Editing a minibinder against an extracellular solute-binding protein

An arginine on a target loop sits among four side chains of the starting binder, two acidic and two aromatic. The target is a family 5 extracellular solute-binding protein from Aurantimonadaceae, possibly just one domain, and the binder has 94 residues. All structures and binding outcomes here are computational estimates, and none has been measured.

Target sequence: MVLATVALAGCRTDAAPLAVPVGPAPNAAEVRYIRDTGAAIYRRQGFERTRGFVFAEPGRGFAVCLRAPLRDGRLDHTLLILQRRIEGAVSQVEDDATILRAAADVGPCRNRSDWVPA

Starting binder: GKLIIEFDLKKKKIVKAEDPNEKVLEIISKEDEFGDYTYYDHFIFLKDKNGKPKKKELIFKFDKKTDKLVRIIGEGFSSNVIVNIDGKIYIYDR

Predicted starting complex, target first:
Amino acid sequence: MVLATVALAGCRTDAAPLAVPVGPAPNAAEVRYIRDTGAAIYRRQGFERTRGFVFAEPGRGFAVCLRAPLRDGRLDHTLLILQRRIEGAVSQVEDDATILRAAADVGPCRNRSDWVPA
Amino acid sequence: GKLIIEFDLKKKKIVKAEDPNEKVLEIISKEDEFGDYTYYDHFIFLKDKNGKPKKKELIFKFDKKTDKLVRIIGEGFSSNVIVNIDGKIYIYDR
Repeated sequence: MVLATVALAGCRTDAAPLAVPVGPAPNAAEVRYIRDTGAAIYRRQGFERTRGFVFAEPGRGFAVCLRAPLRDGRLDHTLLILQRRIEGAVSQVEDDATILRAAADVGPCRNRSDWVPA
Repeated sequence: GKLIIEFDLKKKKIVKAEDPNEKVLEIISKEDEFGDYTYYDHFIFLKDKNGKPKKKELIFKFDKKTDKLVRIIGEGFSSNVIVNIDGKIYIYDR
């Protein structure tokens, strides 16, 4: 009985693309791109990102959230949607991302527990 | 009809912003420095054809040392075509 349980868990490795509700994580190139984008938006260090994509689907894009404290101490959220996955160096002049910061647009960023340093 | 932006690389300013269907009311620009870069922020205020106000933002990131444009970041833009012709950057929001 114990072996059957262990074998099932072993066969569904987390390296297999996270289940539909949990998308993959940004790769190293994407983390650099996200960090650079957040620095341009917030003009500071110490902002956070979601560990994984908050959604990741063809046609919808590959999104992370950013957050940073405002001067009054409230948290600002940014939804950053990559149009495609990034594998290597990206021209910083070309626009490969959609950036949304309005309260109506950042719903996926609220009430999350998966914040990490960007 | 989509917003067309002309940015002058030498002046570090948007010099033209037109949309056939939306009225561009005002562009406010500011300069900010962070790290090795200078950021030229442009806040573009518009009214849609129903008279509702809207805002878009473009950030032009320049390397301080080389004075070269290294990144354009757009808030409120869904898809862009960017063309560099003779010291000017043209941005078309599709």

That arginine is the target's R43. The binder's D32 and D41 form salt bridges with it, while F34 and Y39 lie against it. Further along the binder's sheet, strand 6 meets the target's Y33 and T37 in a helix, I99 in a strand and R101 in a loop.

1. As a result of Y39->R + R71->L, much predicted affinity is lost. The binder's Y39, on strand 4, had rested on target A40 and R43. Its R71, on strand 6, had hydrogen-bonded to target Y33 and T37 and paired with D36. No reliable pose emerges, so the edits cannot be separated, though an arginine beside target R43 could be repelled.

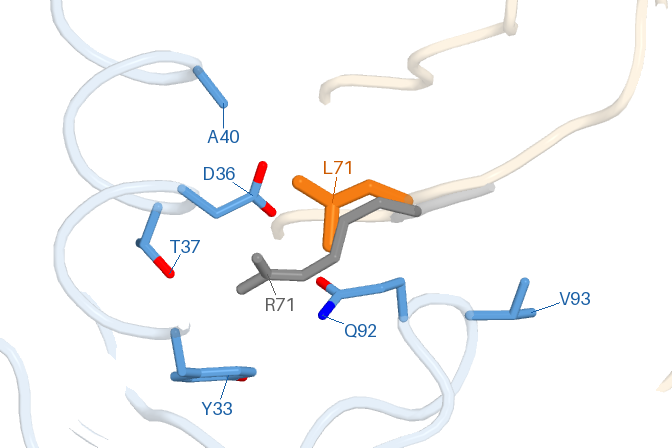
R71->L laid onto the earlier pose near target Y33, D36 and T37, with the old side chain gray, the new orange and target residues blue. Throughout, dashed lines are the polar contacts of just the one model drawn; the text goes by what most predictions agree on, which may be fewer bonds.

2. For S29->V + E75->I, the computed verdict is beneficial. Binder position 29 makes no lasting contact either way. On strand 6, E75 lay against target R101, and isoleucine also reaches I99, plausibly a better partner for a hydrophobic side chain. The binder's E57 gains a salt bridge to R101, while its I73 loses packing. Both edits are carried forward.

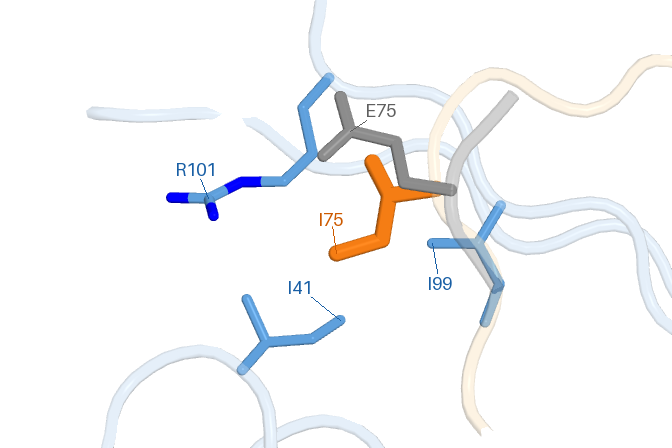
E75->I beside target I41, I99 and R101.

3. Consider D32->F + S78->L. Relative to the best design so far, predicted affinity is sharply lowered. On binder strand 3, phenylalanine trades the salt bridge with target R43 for packing on A40 and R43. The binder's loop residue 78 loses its backbone hydrogen bond to target T98, and the pose shifts. Either loss could matter.

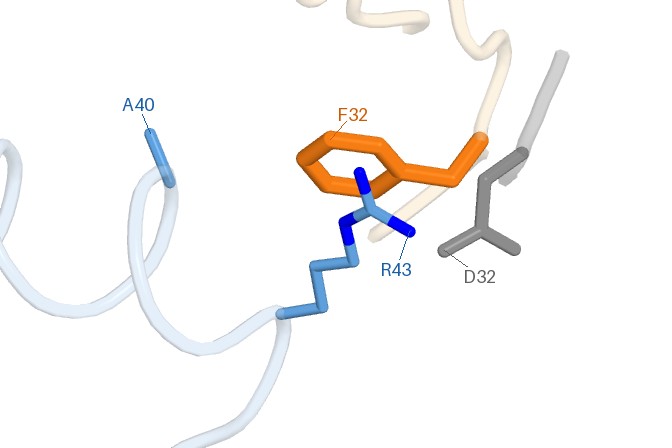
D32->F beside target A40 and R43.

4. Once F34->I + R71->F is introduced, the modelled interaction weakens greatly. The binder's F34 spanned target R43, R44 and Q45, whereas isoleucine reaches only R43. Phenylalanine at binder position 71 lies against the target helix without arginine's hydrogen bonds or its salt bridges to D36 and D95. Reduced loop coverage may contribute, but neither edit is tested alone.

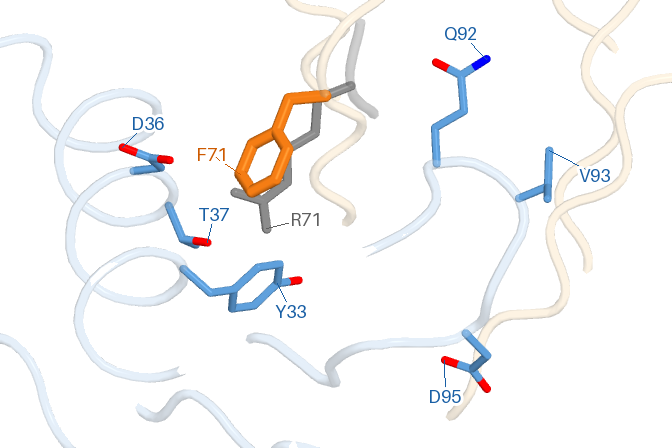
R71->F beside target Y33, D36 and T37.

5. With V70->L + R71->I, the predicted association seems to hold. Binder position 70 only grazes target Q92 and V93, before and after. Isoleucine at 71 retains just the packing on Q92, while the binder's D32 and E33 pick up contacts with target R44. The arginine's polar network appears replaceable, but without a gain the edits are not kept.

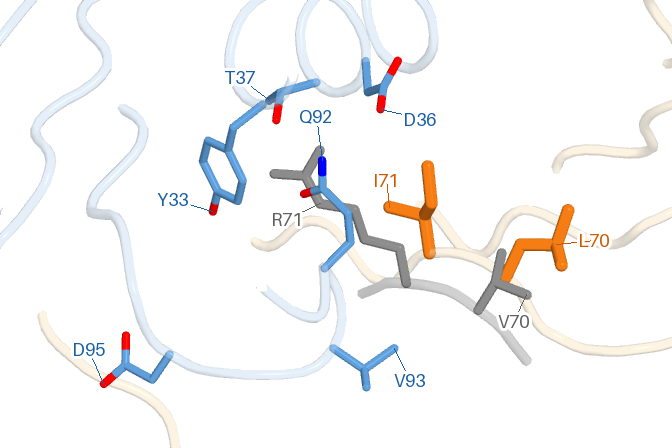
R71->I and V70->L near target Y33, T37, Q92 and V93.

6. V70->T + V83->L is annotated as affinity-neutral in the prediction. The binder's T70 adds a backbone hydrogen bond to target Q92, and position 83, on strand 7, remains without a steady partner. The bridge from binder E57 to target R101 disappears, so these changes may be minor or may cancel.

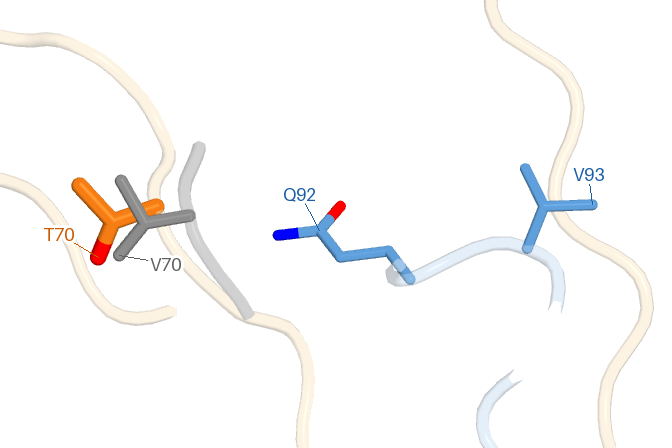
V70->T beside target Q92 and V93.

7. As a result of R71->A + V83->I, predicted affinity is neither gained nor lost. The binder's A71 touches only target Q92, and position 83 still has no steady contact. Removing most of the arginine at little cost suggests that its many contacts add little overall, perhaps because exposed polar groups interact nearly as well with water.

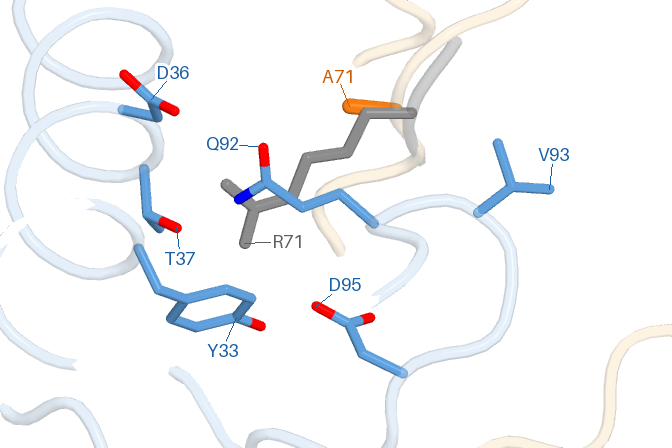
R71->A near target Y33, T37 and Q92.

8. For R71->Q + I72->V, the computed verdict is inconsequential. The binder's Q71 keeps a hydrogen bond to target T37 and packing on Q92, but no salt bridge. Its V72 preserves the backbone hydrogen bond to Q92, which needs no particular side chain.

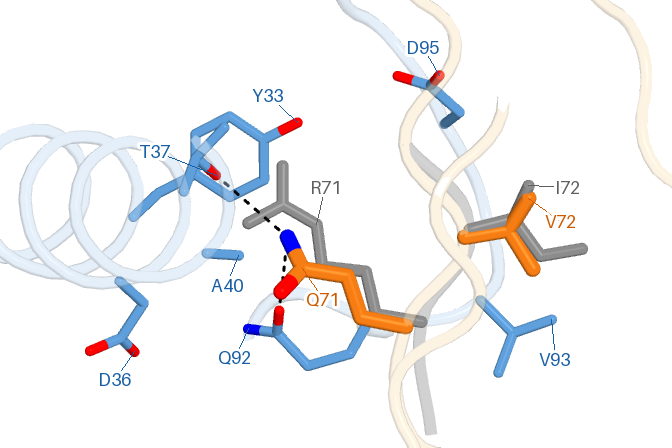
R71->Q and I72->V near target T37 and Q92.

9. Consider Y39->E + G74->W. Predicted affinity falls far below that of the best design so far, and no dependable pose is found. Glutamate could in principle pair with target R43, but it removes the binder's ring from A40 and R43. Tryptophan adds bulk on strand 6, where glycine only brushed target I99. Either edit could be responsible.

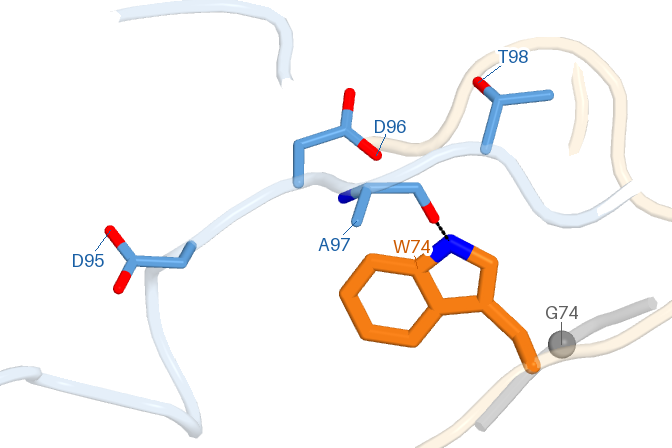
G74->W near target D95, D96, A97 and T98.

10. Once Y39->D + R71->E is introduced, the modelled interaction weakens severely, again without a credible pose. The binder loses its tyrosine's packing on target A40 and R43, and an acid replaces the arginine that paired with target D36 and D95. Both lost packing and charge repulsion are plausible causes.

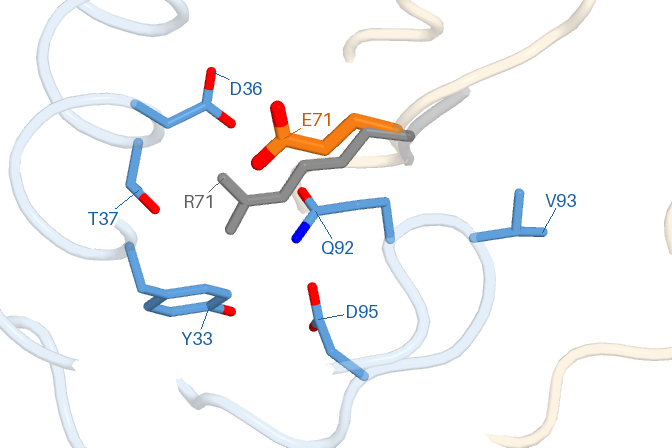
R71->E laid onto the earlier pose near target D36 and D95.

11. With E57->M + V70->Y, the predicted association seems to hold. On binder strand 5, methionine gives up the salt bridge to target R101, while Y70 loses valine's faint contact with target Q92 and V93. Neither interaction appears essential.

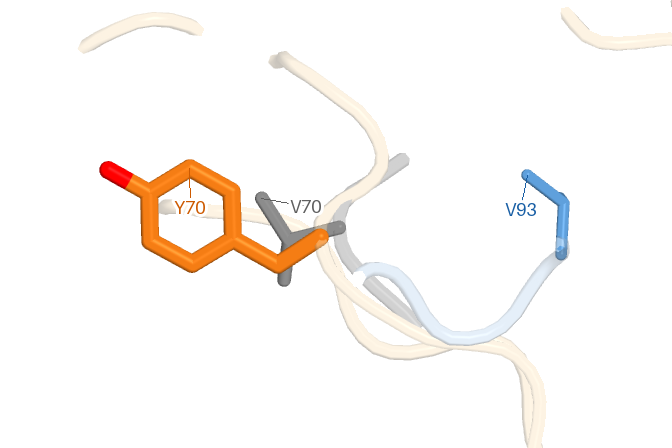
V70->Y near target V93.

12. G74->K + G76->Q is annotated as affinity-enhancing in the prediction. The binder's K74 only skims target D95 and I99. In the following loop, Q76 keeps glycine's backbone hydrogen bond to target I99, packs against L100 and A102, and hydrogen-bonds to D105 and the backbone of R101 and A102. Glutamine's amide can both donate and accept hydrogen bonds, making it the likelier source of the gain, though it is not tested alone. Both binder salt bridges to target D36 disappear. The two edits are carried forward.

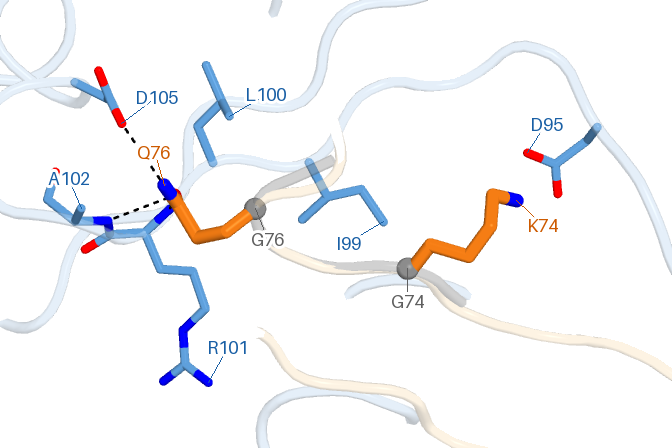
G76->Q and G74->K near target I99, L100, R101, A102 and D105.

13. As a result of Y39->S + R71->I, a great deal of predicted affinity is lost. The binder's small S39 leaves target A40 and scarcely reaches R43, while I71 trades polar contacts for packing on target Q92. Because R71->I was tolerated in variant 5, albeit in a different background, the missing tyrosine is the likelier cause.

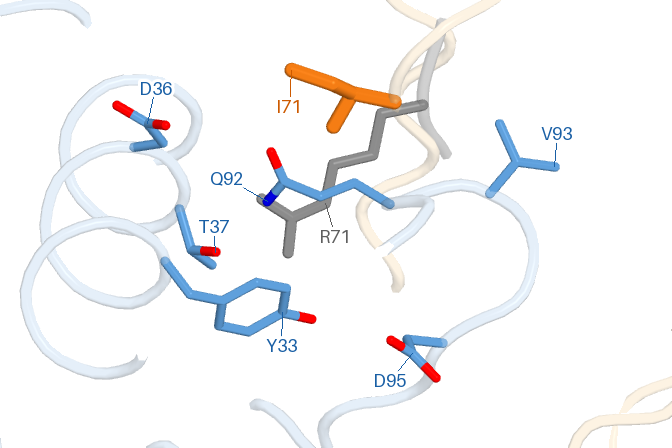
R71->I near target Y33, T37 and Q92.

14. For D32->E + Y39->K, the computed verdict is strongly detrimental. The binder's E32 preserves the salt bridge to target R43. Its K39 hydrogen-bonds to the backbone of target A40, but replaces aromatic packing with a positive charge close to R43. This again points toward a need for the ring.

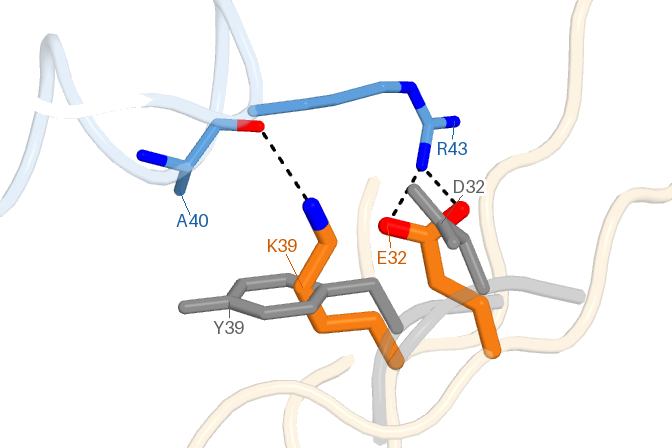
Y39->K and D32->E beside target A40 and R43.

15. Consider F34->Y + F77->I. Predicted affinity is neither raised nor lowered. The binder's Y34 stays against target R43 and R44, adds A39, and hydrogen-bonds to the backbone of R44 and Q45. Binder loop residue 77 loses a marginal contact with target T98. Either ring seems to suit position 34, with no evident benefit from the extra hydrogen bonds.

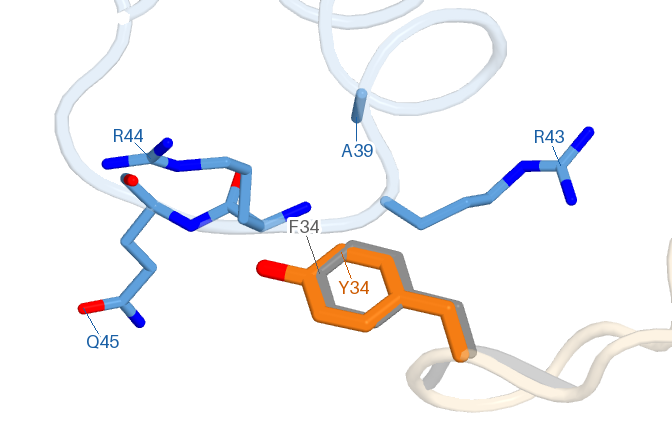
F34->Y beside target A39, R43, R44 and Q45.

16. Once K2->N + S79->A is introduced, the modelled interaction strengthens. Neither binder loop position contacts the target steadily, before or after. The binder's D32 and D41 gain packing on target R43, and its F34 on A39, but the contacts do not explain how the edits bring this about. Both are kept.

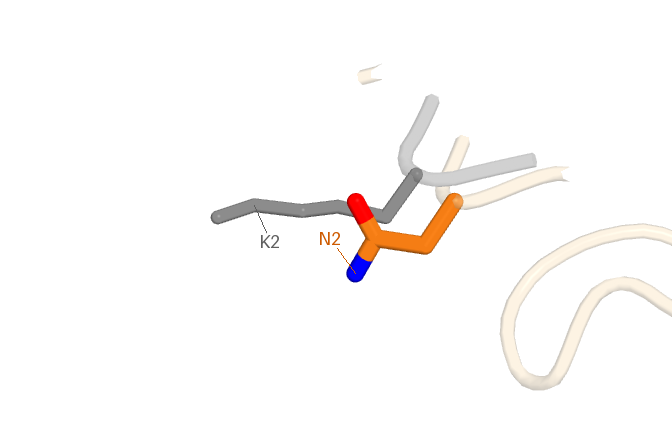
K2->N, with no target residue close enough to be drawn.

The best design overall is variant 16, which carries K2->N + S29->V + G74->K + E75->I + G76->Q + S79->A. It is predicted to bind far better than the start, with a confidently modelled interface.

Final binder: GNLIIEFDLKKKKIVKAEDPNEKVLEIIVKEDEFGDYTYYDHFIFLKDKNGKPKKKELIFKFDKKTDKLVRIIKIQFSANVIVNIDGKIYIYDR

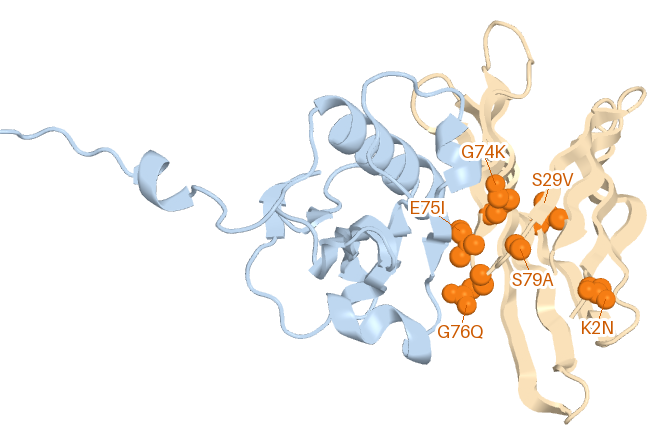
The final complex, with the target pale blue, the binder pale orange and side chains that differ from the start as orange spheres.

The predictions favor enclosing target R43 with acids at binder positions 32 and 41, an aromatic ring at 34 and tyrosine at 39. Across the site, they favor a hydrophobic side chain at binder position 75 against target I41, I99 and R101, and glutamine at 76 reaching toward target A102 and D105. Binder positions 57, 70 and 83 appear permissive, and 71 accepts alanine, isoleucine or glutamine despite arginine's many contacts. Above all, the predictions argue against a small or charged replacement for the binder's Y39, since every such variant fares far worse. Variants lacking the acid at 32 or the ring at 34 also fare poorly, though each of these changes comes paired with a second edit.